A binding site that mixes aliphatic side chains, charged groups and exposed backbone poses a double problem: a partner must bury the greasy surface while giving the polar groups something in exchange for the water they lose. Here the site belonged to an SseB family protein from Lachnospira, and the binder was a nanobody. All structures, and all gains or losses in binding, were computed rather than measured.

Target sequence: MSGNKEQIDVSLIGNDKIEEAIVNIQKEPTEENLVRALSIVRHRMNDKGQLIIAVEPPLPDGKLNLKVIKTEDGQMWWIAYTSFDEELKGADNIKSTFLTDIDKLLNSALQVDEISGIIINPWNKTLMIDKELIKIIIGKE

Starting nanobody: QVQLQESGGGLVQAGGSLRLSCAASGSIPSLGNVTWYRQAPGKQREWVATMLYLGRAFYASSVEGRFTLSRDNAKNTVYLQMNSLKPEDTAVYYCNLMRGDDEYWGQGTQVTVSS

Backbone model:
Amino acid sequence: MSGNKEQIDVSLIGNDKIEEAIVNIQKEPTEENLVRALSIVRHRMNDKGQLIIAVEPPLPDGKLNLKVIKTEDGQMWWIAYTSFDEELKGADNIKSTFLTDIDKLLNSALQVDEISGIIINPWNKTLMIDKELIKIIIGKE
Amino acid sequence: QVQLQESGGGLVQAGGSLRLSCAASGSIPSLGNVTWYRQAPGKQREWVATMLYLGRAFYASSVEGRFTLSRDNAKNTVYLQMNSLKPEDTAVYYCNLMRGDDEYWGQGTQVTVSS
Repeated sequence: MSGNKEQIDVSLIGNDKIEEAIVNIQKEPTEENLVRALSIVRHRMNDKGQLIIAVEPPLPDGKLNLKVIKTEDGQMWWIAYTSFDEELKGADNIKSTFLTDIDKLLNSALQVDEISGIIINPWNKTLMIDKELIKIIIGKE
Repeated sequence: QVQLQESGGGLVQAGGSLRLSCAASGSIPSLGNVTWYRQAPGKQREWVATMLYLGRAFYASSVEGRFTLSRDNAKNTVYLQMNSLKPEDTAVYYCNLMRGDDEYWGQGTQVTVSS
């Protein structure tokens, strides 16, 4: 028996707040609504919230190989999902997913020169967080 | 009220081109995320491409380099330019608009690519 159609994980439960904030940006794409969304991501991060990440087969050195999306301008982005419903919207099959702390993901992204940032929910309810926005969320001085 | 109108589908030979349009009508202060999906007979609906509300776009790997999204904000229309069409692109193409908590679908437009 496959359990219910929606997977509910305690570490994902607060992510509906992130999705609501993104929807508000889509309705009214203002700086105020963007700042509100970033604040909500920070609150989720501080509450030990997680995101779903997609990974490719490991690199030869055993490190995680996060899946990337290349936008039309050639920039490379790590992808993450707030829920399995968002993950399932993509047409490309994702072979492996993991839950990761938002804190760890954001800090890791700052260490990788090859990417421009993170796309949350690349198929629908999308928030792109470049490295400048990541620094704001984390509160780095 | 938001209504979506797809157009531009049809029959084309392999290697040909079509341009699909997804026009939003009604009182819309801005266009949200516009996504094209396609569904071939007997298959699950598949994501094709997304134009984000901020203007960035990305594509399924099966269409990257062949399909291009563009946007005309004055006409509230997103276009999908489909080049180098293949028989496996045959499907009903649907546009989807997400604006706030609302989600809208067009009725679909048929694209048929003959060999």

Numbering ran sequentially along each chain, without an antibody scheme. Each variant was built on and compared with the reference, meaning the best design up to that point.

After Tyr53Ile in CDR2, the binder showed a large loss in predicted affinity relative to the starting design. The tyrosine had rested against target Ile25, Gln26 and Pro29, at the end of a helix, whereas the variant could not be placed reliably. A short, branched side chain probably could not cover the same surface as the ring.

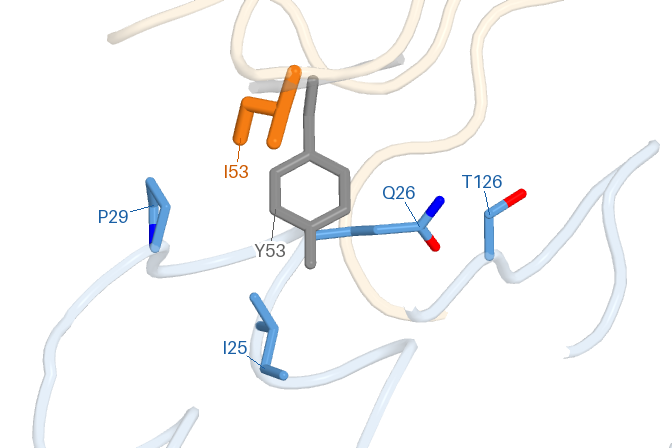
Tyr53Ile laid onto the earlier pose, with the old side chain gray, the new one orange, and target Ile25, Gln26, Pro29 and Thr126 blue. The close-ups each come from a single predicted structure, whose polar contacts are dashed; the description keeps to bonds found in a majority of the models.

The variant combining Pro29Ile in CDR1 with Ala57Arg and Phe58Met in CDR2 was a stronger predicted binder and became the reference. Arg57 kept the main-chain pairing with target Glu72 and added hydrogen bonding and packing there, while binder Arg56 gained a salt bridge to the same glutamate. Met58 retained phenylalanine's contacts with target Ile69 and Pro122 but not Trp123, and Ile29 made no lasting contact. Closer engagement of the acidic loop may have helped, although no mutation was isolated.

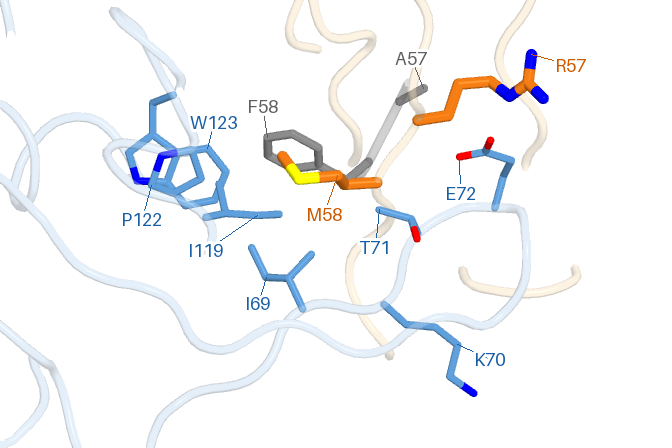
Phe58Met and Ala57Arg with target Ile69, Glu72, Pro122 and Trp123.

With Thr50Leu, Tyr53Asn and Arg57Phe, the modelled interface bound worse. Leu50 packed more fully against target Pro122 and Trp123, and Phe57 preserved the main-chain bond to target Glu72. Asn53, however, only grazed target Gln26, where the reference tyrosine had covered Ile25, Gln26 and Thr126 and hydrogen-bonded to the Thr126 backbone. That loss plausibly outweighed the new packing.

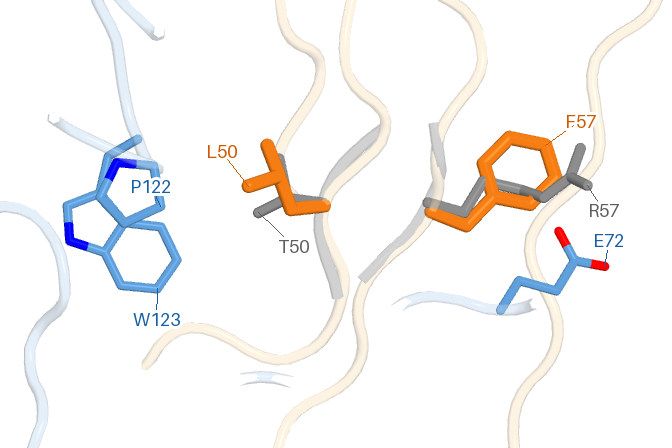
Arg57Phe and Thr50Leu with target Glu72, Pro122 and Trp123.

By the model's reckoning, the Tyr53Asn, Arg56Val and Tyr59Lys variant was far weaker than the reference, and its position on the target was uncertain. Tyr59 had made little contact, but Arg56 had formed salt bridges with target Glu72 and Asp73 and hydrogen bonds with Thr71 and Gln75. Valine could supply neither, which probably compounded the removal of Tyr53.

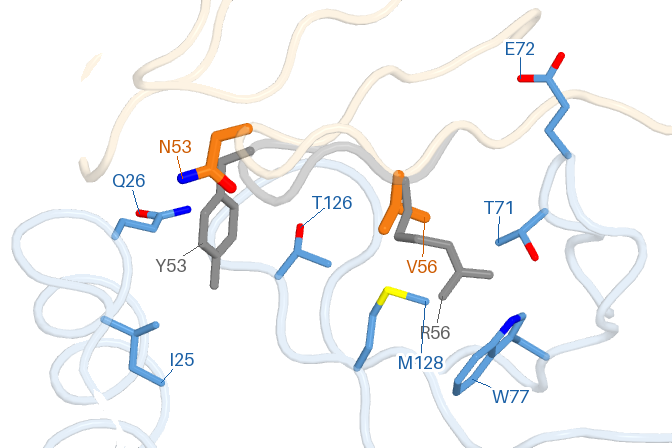
Arg56Val and Tyr53Asn with target Ile25, Gln26, Thr71, Glu72 and Met128.

After Tyr53Phe and Arg57Ser, predicted affinity fell far below that of the reference, and no dependable binding geometry emerged. Phenylalanine kept the ring but lacked the hydroxyl, the likely partner of the target Thr126 backbone, while serine removed the long side chain lying against target Glu72. The result suggested that an aromatic ring alone might not suffice at 53.

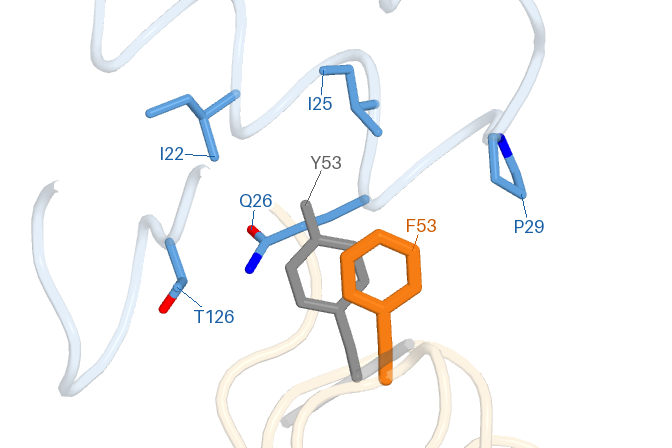
Tyr53Phe with target Ile22, Ile25, Gln26, Pro29 and Thr126.

The variant carrying Arg57Asn, Met58Trp and, in CDR3, Met98Glu was a much weaker predicted binder, with no trustworthy pose. Met58 had touched target Ile69 and Pro122, and Met98 had lain against target Lys89 and Asn124. Extra bulk at 58 or the cost of desolvating a carboxylate at 98 could have been responsible; a nearby lysine did not guarantee a useful salt bridge.

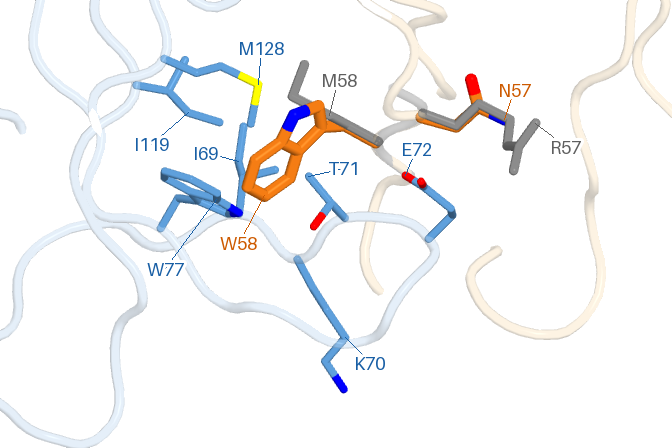
Met58Trp and Arg57Asn laid onto the earlier pose, with target Ile69, Thr71, Glu72 and Ile119.

With Leu31Gly and Arg57Ala, the modelled interface bound better, and both mutations passed into the reference. The restored alanine lost arginine's packing but kept the backbone hydrogen bonds to target Glu72, so those bonds had not required arginine. Position 31 only brushed target Gln26 before and after, while binder Leu54 gained contact with target Met128. Glycine may have let CDR1 settle differently, but the contacts did not clearly explain the gain.

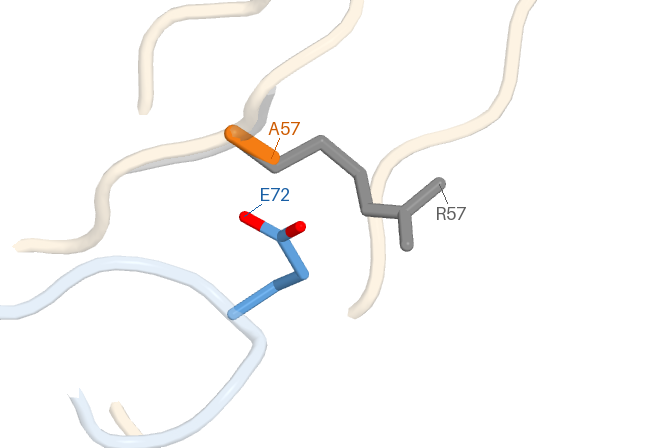
Arg57Ala beside target Glu72.

The model judged the Gly31Met, Tyr53His and Leu54Trp variant far weaker than this reference and could not dock it convincingly. Tyr53 had by now also reached target Ile22, a nonpolar neighbour probably less suited to the smaller, more polar histidine. Tryptophan may also have been too large for leucine's place against target Met128.

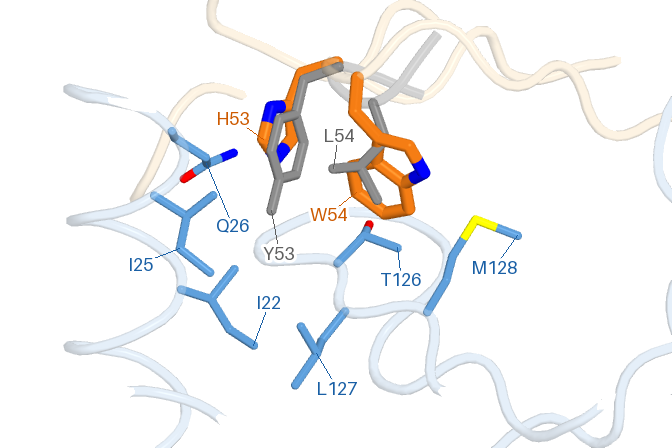
Leu54Trp and Tyr53His laid onto the earlier pose, with target Ile22, Ile25, Thr126 and Met128.

After Tyr53Leu and Arg56Leu, the binder showed a large loss in computed affinity and had no well-defined pose. Leucines offered nonpolar surface but could reproduce neither the tyrosine's hydrogen bond to target Thr126 nor the arginine's salt bridges to target Glu72 and Asp73. Hydrophobicity alone appeared insufficient.

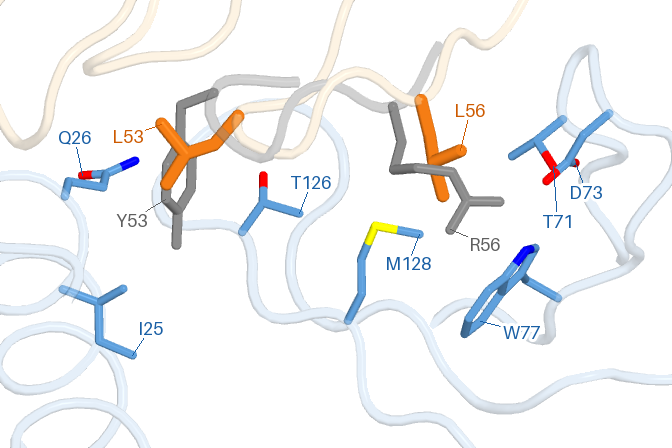
Arg56Leu and Tyr53Leu with target Ile25, Gln26, Thr71, Asp73 and Thr126.

As a variant of the reference, Asn33Gln with Tyr59Ser was a far weaker predicted binder. Asn33 in CDR1 had hydrogen-bonded to target Thr126 and the Trp123 backbone. The longer glutamine kept these partners and added target Gln26 and the Lys125 backbone, but the pose shifted, and packing elsewhere against target Ala91, Thr126 and Met128 disappeared. Ser59 also gave up tyrosine's packing against target Glu72. The added hydrogen bonds apparently did not repay the poorer fit.

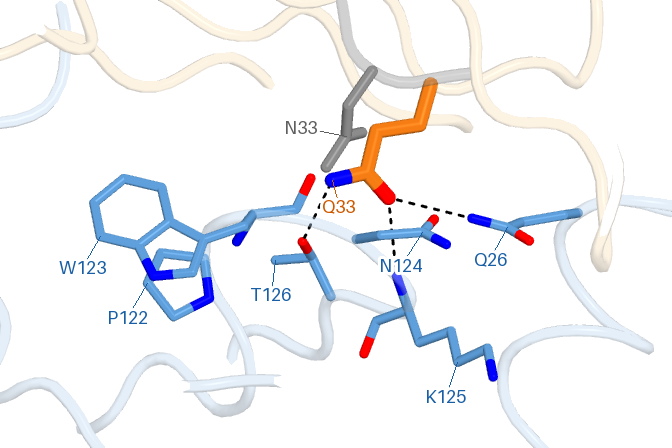
Asn33Gln with target Gln26 and the loop from Pro122 to Thr126.

For the Asn33Ser and Tyr53Val variant, the modelled interface bound far worse, and no reliable complex was obtained. Both original residues had hydrogen-bonded to target Thr126, and the shorter replacements probably fell out of reach of that loop.

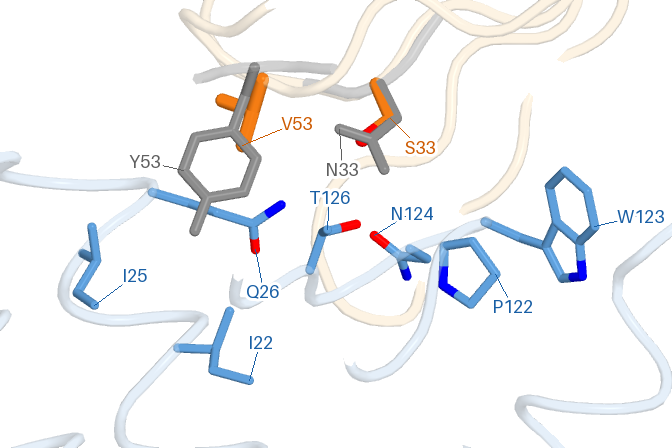
Tyr53Val and Asn33Ser laid onto the earlier pose, with target Ile25, Gln26, Trp123 and Thr126.

By the model's estimate, the Tyr53Val, Met98Leu and Gly100Leu variant was much weaker than the reference, with its placement unresolved. The Gly100 backbone had hydrogen-bonded to target Gln26 and Asn124, and Met98 had packed against target Lys89 and Asn124. Leucines might have disturbed this close approach of CDR3, although losing Tyr53 could have been enough.

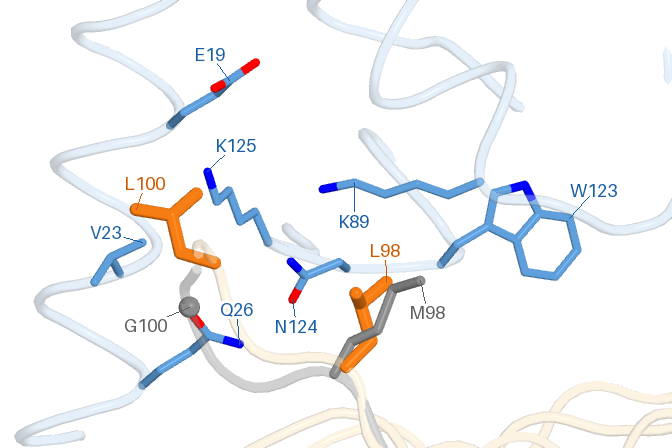
Gly100Leu and Met98Leu laid onto the earlier pose, with target Gln26, Lys89 and Asn124.

After Met58Trp alone, the binder lost predicted affinity relative to the reference. The indole kept target Ile69 and Pro122, reached Thr71, Ile119, Thr126 and Met128, and hydrogen-bonded to the Pro122 backbone. Yet binder Tyr53, Leu54 and Tyr59 lost their packing against target Thr126, Met128 and Glu72, respectively. The large ring seemed to gain contacts at its neighbours' expense.

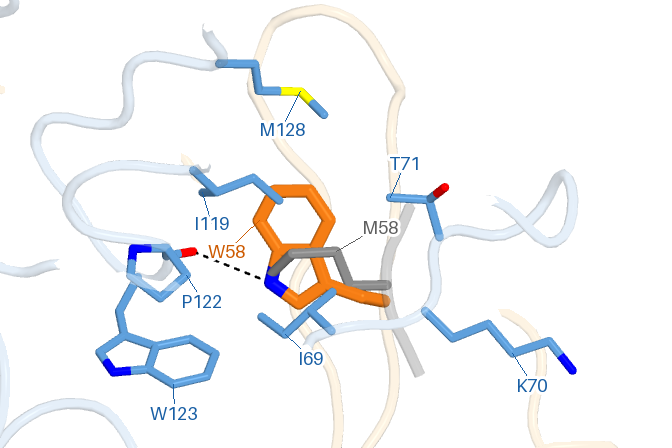
Met58Trp with target Ile69, Thr71, Ile119, Pro122 and Met128.

The Gly31Ala and Leu52Phe variant was a weaker predicted binder than the reference. Alanine, like glycine, hardly met target Gln26. Phe52 added target Ile119 and Pro122 to leucine's contacts with Thr126 and Met128, but binder Leu54 came away from Met128. Crowding was again a plausible cause.

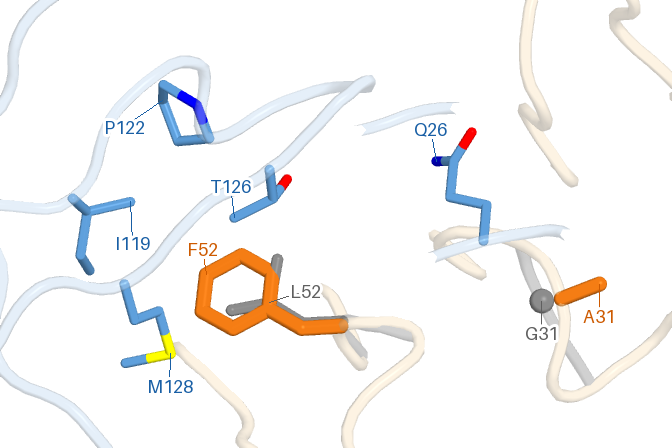
Leu52Phe and Gly31Ala with target Gln26, Ile119, Pro122, Thr126 and Met128.

For the Leu52Thr variant, the modelled interface bound better, and it became the reference. Threonine kept contact with target Thr126 but released Met128, as did binder Leu54, and Arg56 lost its hydrogen bond to target Gln75. In exchange, Met58 reached target Ile119, and Tyr59 paired its backbone with that of target Lys70. The smaller side chain may have let CDR2 sit closer to the target strand.

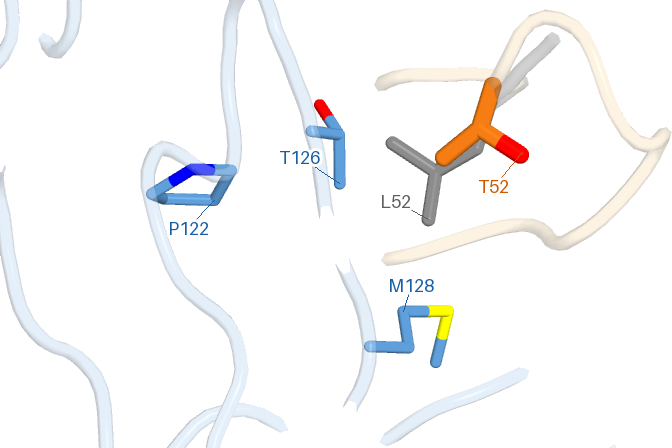
Leu52Thr with target Pro122, Thr126 and Met128.

By the model's reckoning, the Thr52Ser, Tyr53Asn and Tyr59His variant was far weaker than the reference. Ser52 no longer held target Thr126, and Asn53 retained only target Gln26. His59 hydrogen-bonded to target Glu72, but the backbone pairing with target Lys70 was lost, along with the salt bridge from binder Arg56 to Glu72. CDR2 appeared to have loosened along its length.

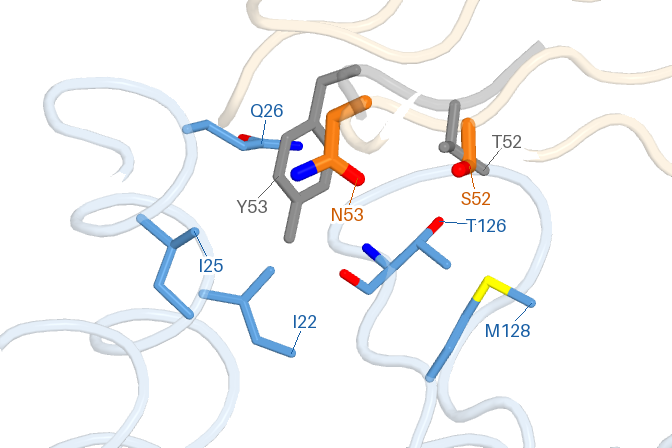
Tyr53Asn and Thr52Ser with target Ile22, Ile25, Gln26, Thr126 and Met128.

The best design overall was therefore the Leu52Thr variant, which differed from the start by Pro29Ile, Leu31Gly, Leu52Thr and Phe58Met. Its interface was modelled with confidence, and it was predicted to bind far better than the starting nanobody.

Final sequence: QVQLQESGGGLVQAGGSLRLSCAASGSIISGGNVTWYRQAPGKQREWVATMTYLGRAMYASSVEGRFTLSRDNAKNTVYLQMNSLKPEDTAVYYCNLMRGDDEYWGQGTQVTVSS

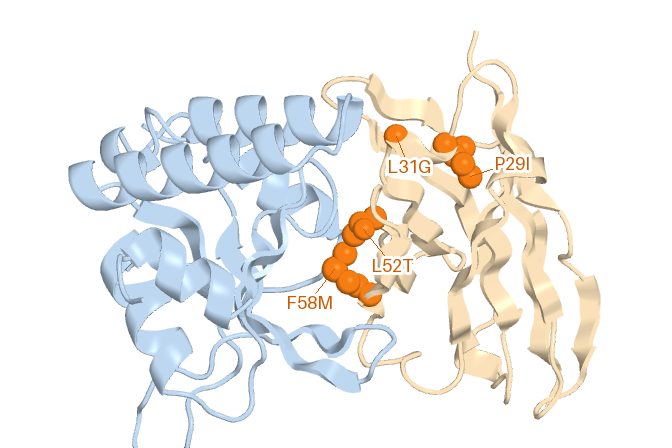
The final complex, with the target pale blue, the binder pale orange and the side chains that differ from the start as orange spheres.

The predictions favored a binder anchored through CDR2. Tyr53 supplied a ring for target Ile22, Ile25 and Gln26 and a hydrogen bond to the Thr126 backbone; every variant replacing it fared worse, though only isoleucine was tried alone. Arg56 offered positive charge to target Glu72 and Asp73, while Ala57 and Tyr59 paired their backbones with target Glu72 and Lys70. Compact threonine was favored at 52, and flexible, nonpolar methionine at 58. Around these, the binder's short Asn33 amide, Met98 and Gly100 engaged the target loop from Trp123 to Thr126. Support came from residues never varied: binder Tyr37 and Trp47 packed against the target, and Glu64 and Asp101 formed salt bridges with target Lys70 and Lys125.

The predictions disfavored tryptophan at 58 and, on the less direct evidence of combined mutations, bulky rings at 52 or 54, aliphatic residues at 56 and a longer amide at 33. They favored side chains that fitted without displacing their neighbours over those that simply made more contacts.